# Fitting a nanobody to Arabidopsis Dirigent protein 1

A surface that mixes oily side chains with charged ones poses an awkward problem. A binder gains by shielding the oily parts from water, but pays for any charge it buries without a partner. Dirigent protein 1 from Arabidopsis thaliana offers such a surface, spread over strands and loops.

The target sequence is: YSTTTPYQGYKPEKFTHLHFYFHDVISGDKPTAVKVAEARPTTTLNVKFGVIMIADDPLTEGPDPSSKEVGRAQGMYASTAMKDIVFTMVFNYVFTAGEFNGSTIAVYGRNDIFSKVRELPIIGGTGAFRFARGYALPKTYKIVGLDAVVEYNVFIWH

The starting nanobody is: EVQLVESGGGVVQPGGSLRLSCAASGFTFSDYLMSWVRQAPGKGPEWVSSIRYDGKYKLYADSVKGRFTISRDNSKNTLYLQMNSLRPEDTALYYCAKEAFPFPDFNYSSQGTLVTVSS

Predicted complex (target, then binder):
Amino acid sequence: YSTTTPYQGYKPEKFTHLHFYFHDVISGDKPTAVKVAEARPTTTLNVKFGVIMIADDPLTEGPDPSSKEVGRAQGMYASTAMKDIVFTMVFNYVFTAGEFNGSTIAVYGRNDIFSKVRELPIIGGTGAFRFARGYALPKTYKIVGLDAVVEYNVFIWH
Amino acid sequence: EVQLVESGGGVVQPGGSLRLSCAASGFTFSDYLMSWVRQAPGKGPEWVSSIRYDGKYKLYADSVKGRFTISRDNSKNTLYLQMNSLRPEDTALYYCAKEAFPFPDFNYSSQGTLVTVSS
């Protein structure tokens, strides 16, 4: 039920820079992110620590939501700081266009949305991104009502 | 328990200014992010601005950037919104909220303060 062969050496890694816009829509009648849990749901206080969201957010070439879709960010984020707005991000970014169609990258990281510099590690991937490592730099592009558009620059060694 | 009392609304002409205040009690004000949320007649609530617990970090909705300034005085448990260059579309009932970003909870017990911008 197993086969072991001697390792024969490494192929050169590729470096890939991805740029796209992440659209988190929590308002309206067709949200892309929905709340599935919260701490003390019967309290009258607006406590945000402990909120868990499930998301299936479009990734687009430009900041306009009508821009060409290049993938989906599918996963969850949770509010995990008691005094700041900080999200633990657990996402698969699934690419649906271009050279990397069908490949994914995996993120498990800390997103402090008030920080001038935010960084999320790339902890792996599938397809073209098998054994990928790297990092993502999200930057809030704009906030409209309750919804956010976040610019991503992603740097991948794979 | 948590009480938030808004004041400073009124009727102004387009291009005018108003300064809103929010007096807070029933919680440790200096521990929390605070927000302004507004609701125009017949519309859903709209997040306007937030300020971090220490006053050092501020966020604004795109519709108000460059015109509105959020501030807080933690020694007086008071939140402020300076509104300049007011437009008719800023007409709304304004509420302050504890932590209402990015997940605004619109179950407010306060009356808010009404801002009307008309000629």

Every structure here is computed, and each mutation's effect is inferred from a prediction of the interface, not measured. Residues are numbered sequentially along each chain, not by an antibody scheme. All mutations are in the nanobody, in or beside its three binding loops, CDR1 to CDR3. Each mutant is made from the running best and compared with it. At first that is the starting design, which has no reliable placement on the target.

## The CDR2 and CDR3 loops

Tyr57→Phe/Pro104→Leu has a roughly neutral predicted effect. It removes a hydroxyl from CDR2 and puts a flexible, oily side chain in CDR3, but the nanobody's position remains uncertain. The starting design stays the running best.

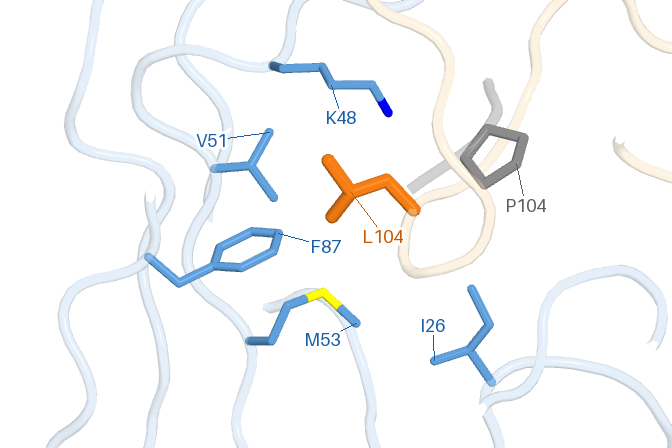
Pro104→Leu near target Ile26, Val51 and Phe87, with the old binder laid onto the new pose (old side chain gray, new one orange, target residues blue). Here and below, any dashes link polar atoms that lie close in one sampled model; the description keeps to bonds found in a majority of the models.

For Lys98→Ile/Pro104→Glu, the predicted effect is negative. CDR3 loses a positive charge at its base and gains a negative one further along. With no dependable pose, the loss cannot be traced to a contact.

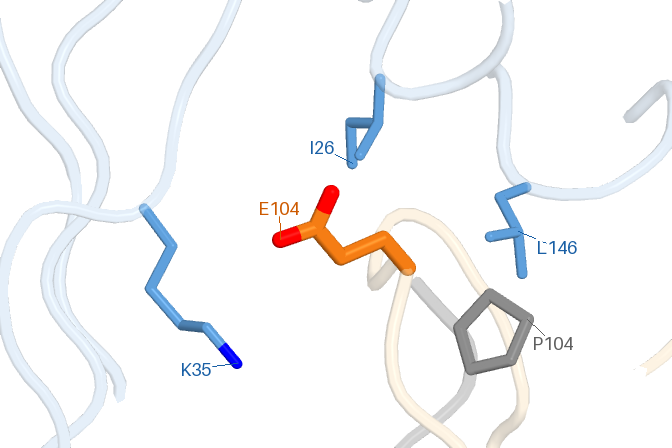
Pro104→Glu with target Ile26, Lys35 and Leu146, the old binder overlaid on the new pose.

Tyr57→Phe/Pro102→Trp comes out about even. Tryptophan offers far more surface to bury than proline, yet the pair does not settle the nanobody onto the target.

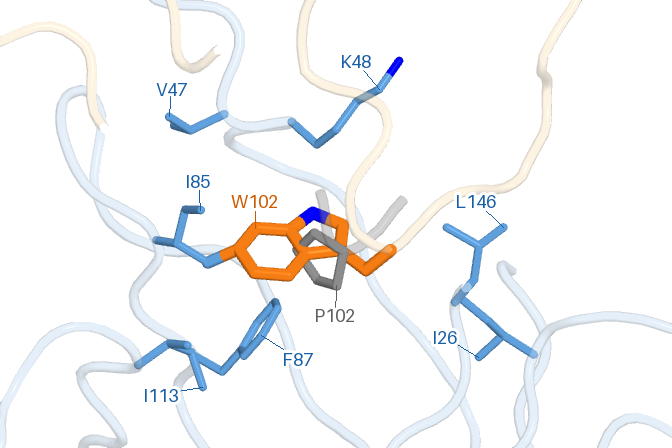
Pro102→Trp among target residues including Ile85, Phe87 and Ile113.

The predicted effect of Phe103→Val/Pro104→Glu is negative. Trading a ring for a small branched side chain and adding a charge makes CDR3 less oily, a possible cause that no reliable contacts can confirm.

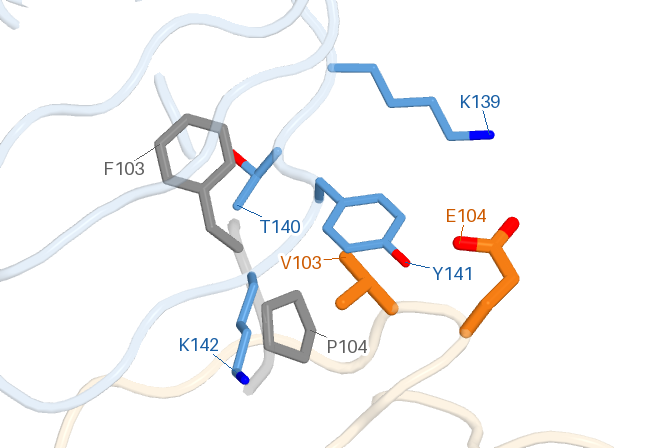
Phe103→Val/Pro104→Glu with target Lys139 through Lys142, the old binder overlaid on the new pose.

Lys98→Leu/Pro102→Met has a slightly negative predicted effect. Both new side chains are hydrophobic and the placement is still unresolved, so extra grease alone seems insufficient.

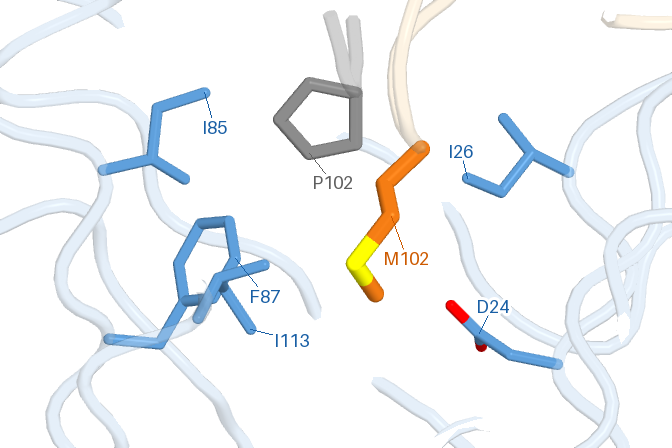
Pro102→Met near target Ile26, Ile85 and Phe87.

Tyr57→Phe alone is essentially neutral. The ring stays, the pose remains uncertain, and the hydroxyl appears to matter little.

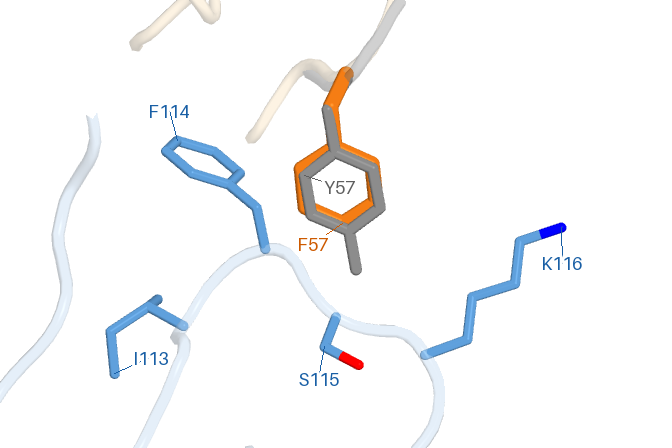
Tyr57→Phe beside target Ile113 through Lys116.

Pro104→Ile leaves the prediction about where it was. Isoleucine lifts proline's constraint on the backbone and adds bulk, without producing a convincing complex.

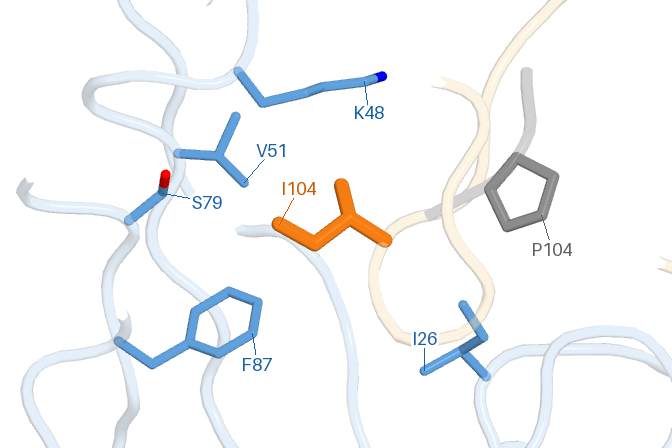
Pro104→Ile with target Ile26, Val51 and Phe87, the old binder overlaid on the new pose.

With Phe101→Trp/Pro104→Asp, the predicted effect is negative, and there are no trustworthy contacts to explain it. Every mutant with an acid at position 104 has now lost ground, though each carries a second mutation that could be responsible.

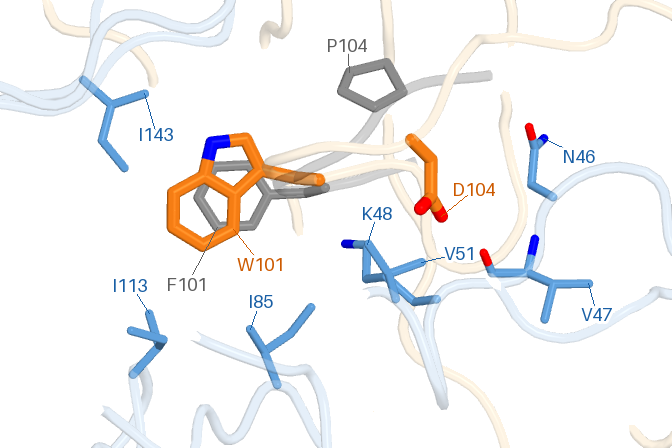
Phe101→Trp/Pro104→Asp with target residues including Lys48, Ile113 and Ile143.

## CDR1 and its neighboring loops

Leu33→Ile, in CDR1, has a neutral predicted effect. The side chain keeps its size while its branch moves closer to the backbone, and the nanobody still lacks a clear position.

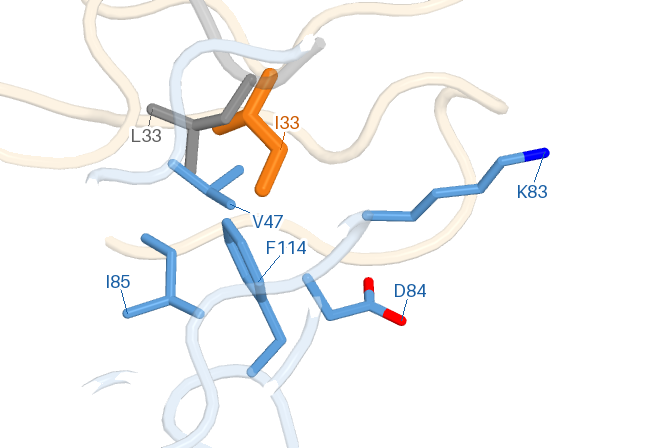
Leu33→Ile near target Asp84, Ile85 and Phe114.

Asp31→Tyr/Pro104→Tyr gives a negative predicted effect. Tyrosine is common in antibody interfaces because it can both pack and hydrogen bond, but adding it to CDR1 and CDR3 yields no dependable pose.

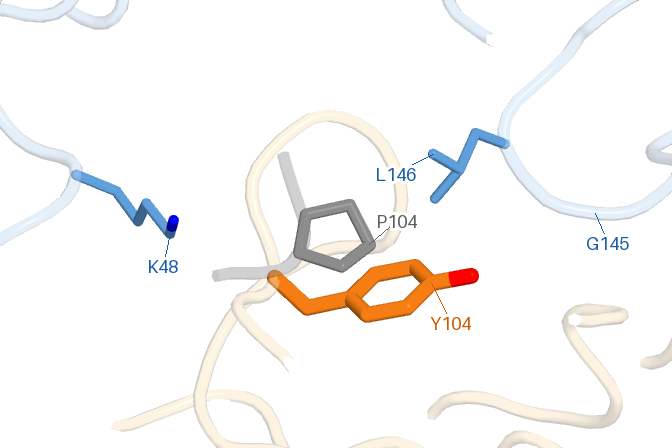
Pro104→Tyr near target Lys48, Gly145 and Leu146.

For Arg52→Ser/Tyr57→Phe, both in CDR2, the predicted effect is negative. Since Tyr57→Phe alone is neutral, losing the long, positively charged arginine is the likely cause, although the uncertain pose identifies no partner for it.

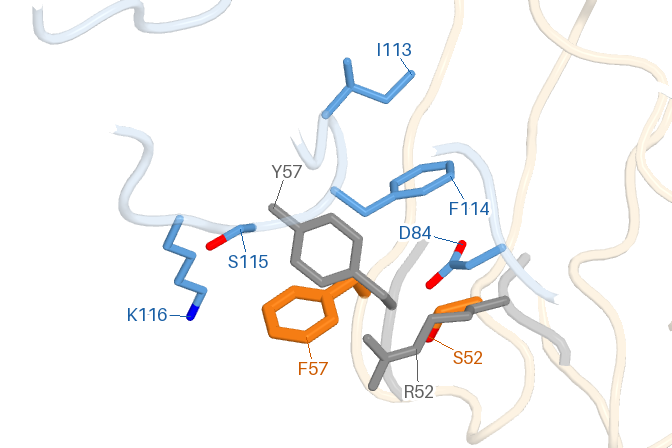
Arg52→Ser/Tyr57→Phe with target Asp84 and Ile113 through Lys116.

Tyr57→Met/Ala100→Ser is about neutral overall. This mutant does have a readable pose: binder Met57 rests against target Phe114, and binder Ser100 grazes target Asn46 and Lys48. These contacts bring no clear advantage, so the starting design remains the running best.

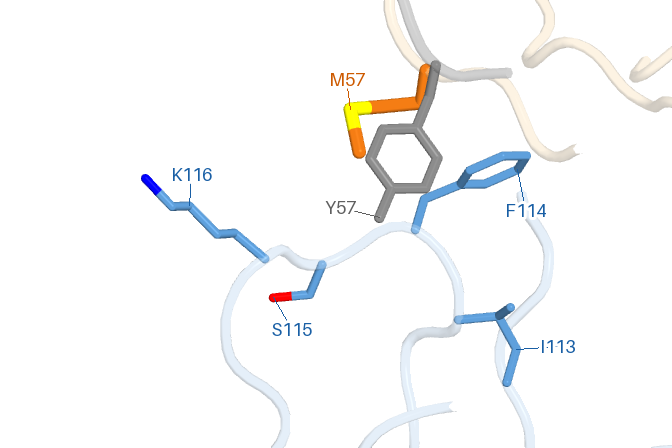
Tyr57→Met beside target Ile113 through Lys116.

On its own, Phe101→Trp has a negative predicted effect. The larger ring may be harder to accommodate, though no reliable pose shows this. It could also account for the earlier loss with Phe101→Trp/Pro104→Asp, which weakens the case against that aspartate.

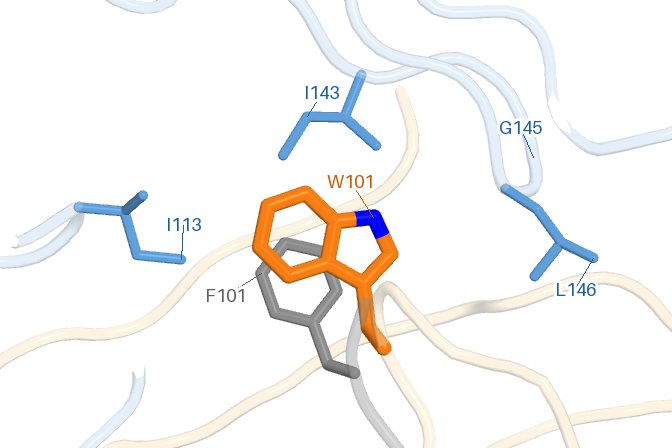
Phe101→Trp near target Ile113, Ile143 and Leu146.

## Around target Phe114 and Phe87

Asp54→Asn/Tyr57→Gly has a large positive predicted effect and becomes the running best. The previously unsettled nanobody now sits in a defined position, yet its Asn54 makes no consistent target contact and its Gly57 only brushes target Phe114.

Direct contacts therefore explain little. Glycine may let CDR2 approach more closely, or bend in a way that tyrosine, phenylalanine and methionine do not favor. Removing the charge at position 54 may also help. Neither mutation is tested alone, so the credit belongs to the pair.

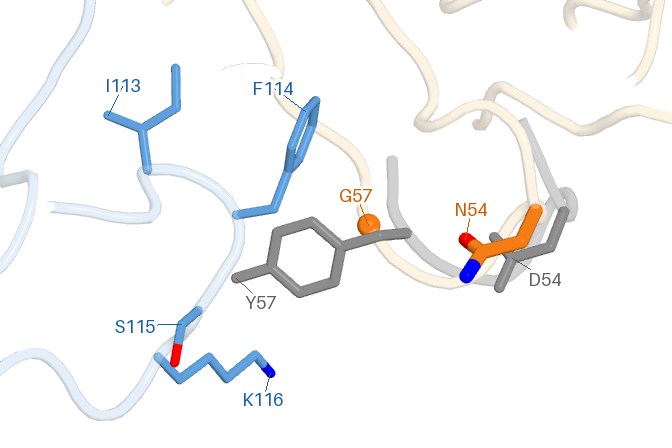
Asp54→Asn/Tyr57→Gly with target Ile113 through Lys116.

The predicted effect of Phe103→Tyr/Asp105→Tyr is strongly negative. In the running best, binder Phe103 nestles against target Lys48, Val51, Met53 and Phe87. Binder Asp105 forms a salt bridge with target Lys35, though it also lies near the like charge of target Glu38.

The mutant loses its defined pose and is dropped. A hydroxyl may be costly in that largely oily patch, and tyrosine cannot replace the salt bridge. Either or both could be to blame.

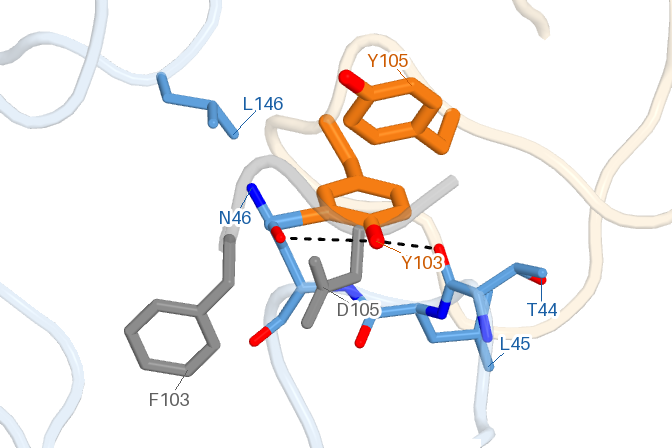
Phe103→Tyr/Asp105→Tyr with target Thr44, Leu45, Asn46 and Leu146, the old binder overlaid on the new pose.

Leu33→Ile/Pro104→Ala has a strongly positive predicted effect, and both mutations are carried forward. Binder Leu33 lies against target Phe114. Ile33 keeps that contact, adds packing with target Ile85 and makes a backbone hydrogen bond to target Asn46. Binder position 104 stays marginal: proline skims target Ile26 and Leu146, and alanine skims only Leu146.

The wider interface shifts too. Binder Ser50 now meets target Phe114, binder Lys65 hydrogen bonds to the backbone of target Tyr141, and binder Lys98 gains a backbone hydrogen bond to target Asn46. In exchange, binder Trp47 leaves target Leu146, binder Phe103 leaves target Met53, and binder Glu99 loses its hydrogen bond to the backbone of target Val47.

This suggests that the nanobody reseats itself. Leu33→Ile is neutral in the starting design, so the gain may come from Ala104, from the pair, or from isoleucine becoming useful once CDR2 has changed.

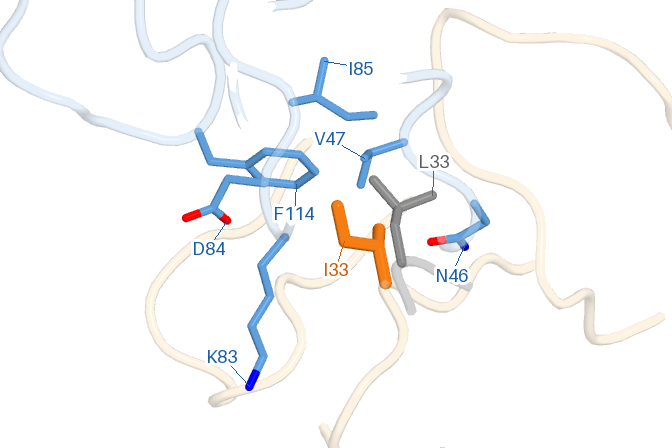
Leu33→Ile with target residues including Asn46, Ile85 and Phe114.

## Charged side chains of CDR2 and CDR3

Lys56→Thr has a slightly positive predicted effect and joins the running best. Neither side chain holds a steady contact with the target, and elsewhere binder Asp31 stops packing against target Leu45. The contacts do not explain this small gain.

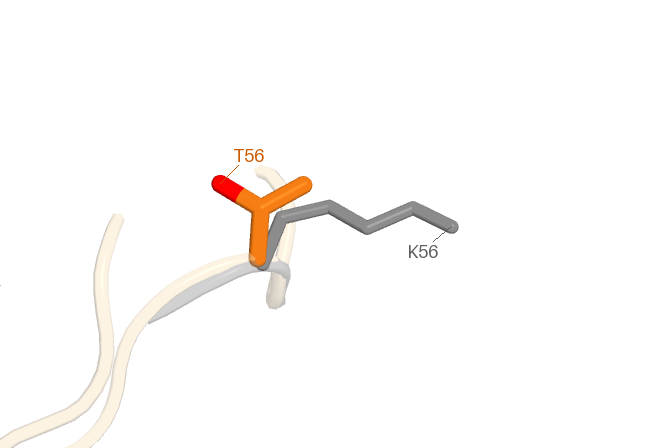
Lys56→Thr, with no target residue close enough to draw.

For Arg52→Phe/Glu99→Asn, the predicted effect is strongly negative. Before the mutations, binder Arg52 lies against target Asp84 and Phe114 and forms salt bridges with target Asp84 and Asp112, while binder Glu99 only just reaches target Asn46. Afterward, the nanobody cannot be placed reliably.

Phenylalanine can pack, but it cannot balance two acids. That makes the loss of arginine the likelier cause, in keeping with the earlier serine mutant, although Glu99→Asn may contribute.

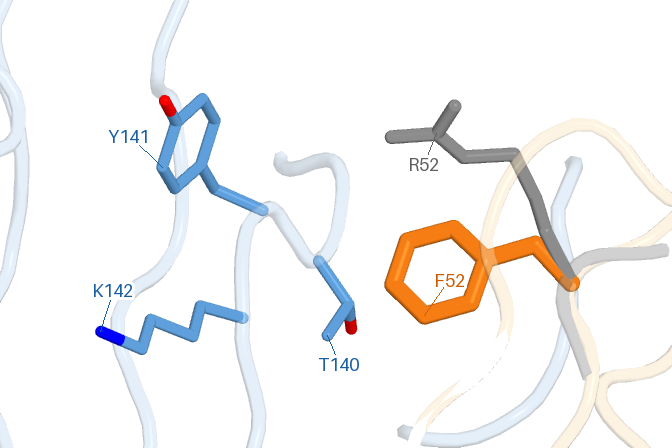
Arg52→Phe with target Thr140, Tyr141 and Lys142, the old binder overlaid on the new pose.

## The whole interface

The overall best carries Leu33→Ile/Asp54→Asn/Lys56→Thr/Tyr57→Gly/Pro104→Ala. Relative to the start, the predicted effect is large and positive, and the interface is modelled with confidence.

Its sequence is: EVQLVESGGGVVQPGGSLRLSCAASGFTFSDYIMSWVRQAPGKGPEWVSSIRYNGTGKLYADSVKGRFTISRDNSKNTLYLQMNSLRPEDTALYYCAKEAFPFADFNYSSQGTLVTVSS

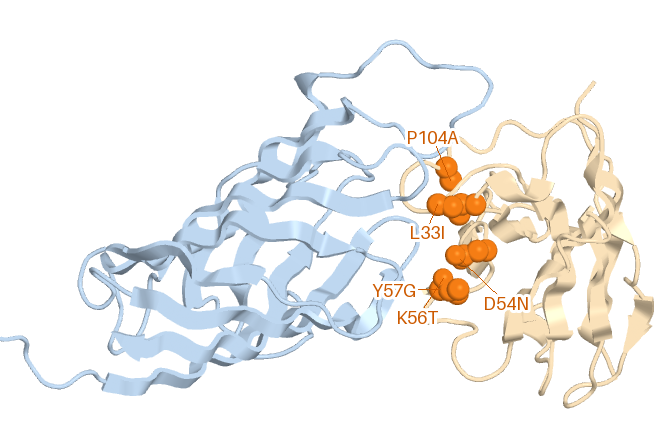
The final complex, with the target pale blue, the binder pale orange and side chains that differ from the start as orange spheres.

The predictions favor a hydrophobic CDR3 spread across the target's oily residues. Binder Phe101 covers target Ile113, Ile143 and Leu146, binder Pro102 and Phe103 share target Ile85 and Phe87, and binder Phe106 meets target Leu146. From CDR1, a branched aliphatic Ile33 spans target Ile85 and Phe114. The framework contributes as well, with binder Trp47 and Leu59 against target Ile143.

Around this core, charges are matched: binder Arg52 pairs with target Asp84 and Asp112, and binder Asp31 with target Lys83. Binder Tyr32, Asp62 and Lys65 add hydrogen bonds to the target's backbone.

For predicted binding, then, keep the binder's arginine at 52 and its phenylalanines at 101 and 103. Favor glycine at 57 together with uncharged asparagine at 54, small alanine at 104 together with isoleucine at 33, and, more weakly, threonine at 56. Avoid tryptophan at 101, and be wary of acids at 104 and tyrosines at 103 to 105, though those are tested only in pairs. On this target, the predictions reward trimming side chains at the margins of the interface, while no mutant that adds an aromatic ring comes out ahead.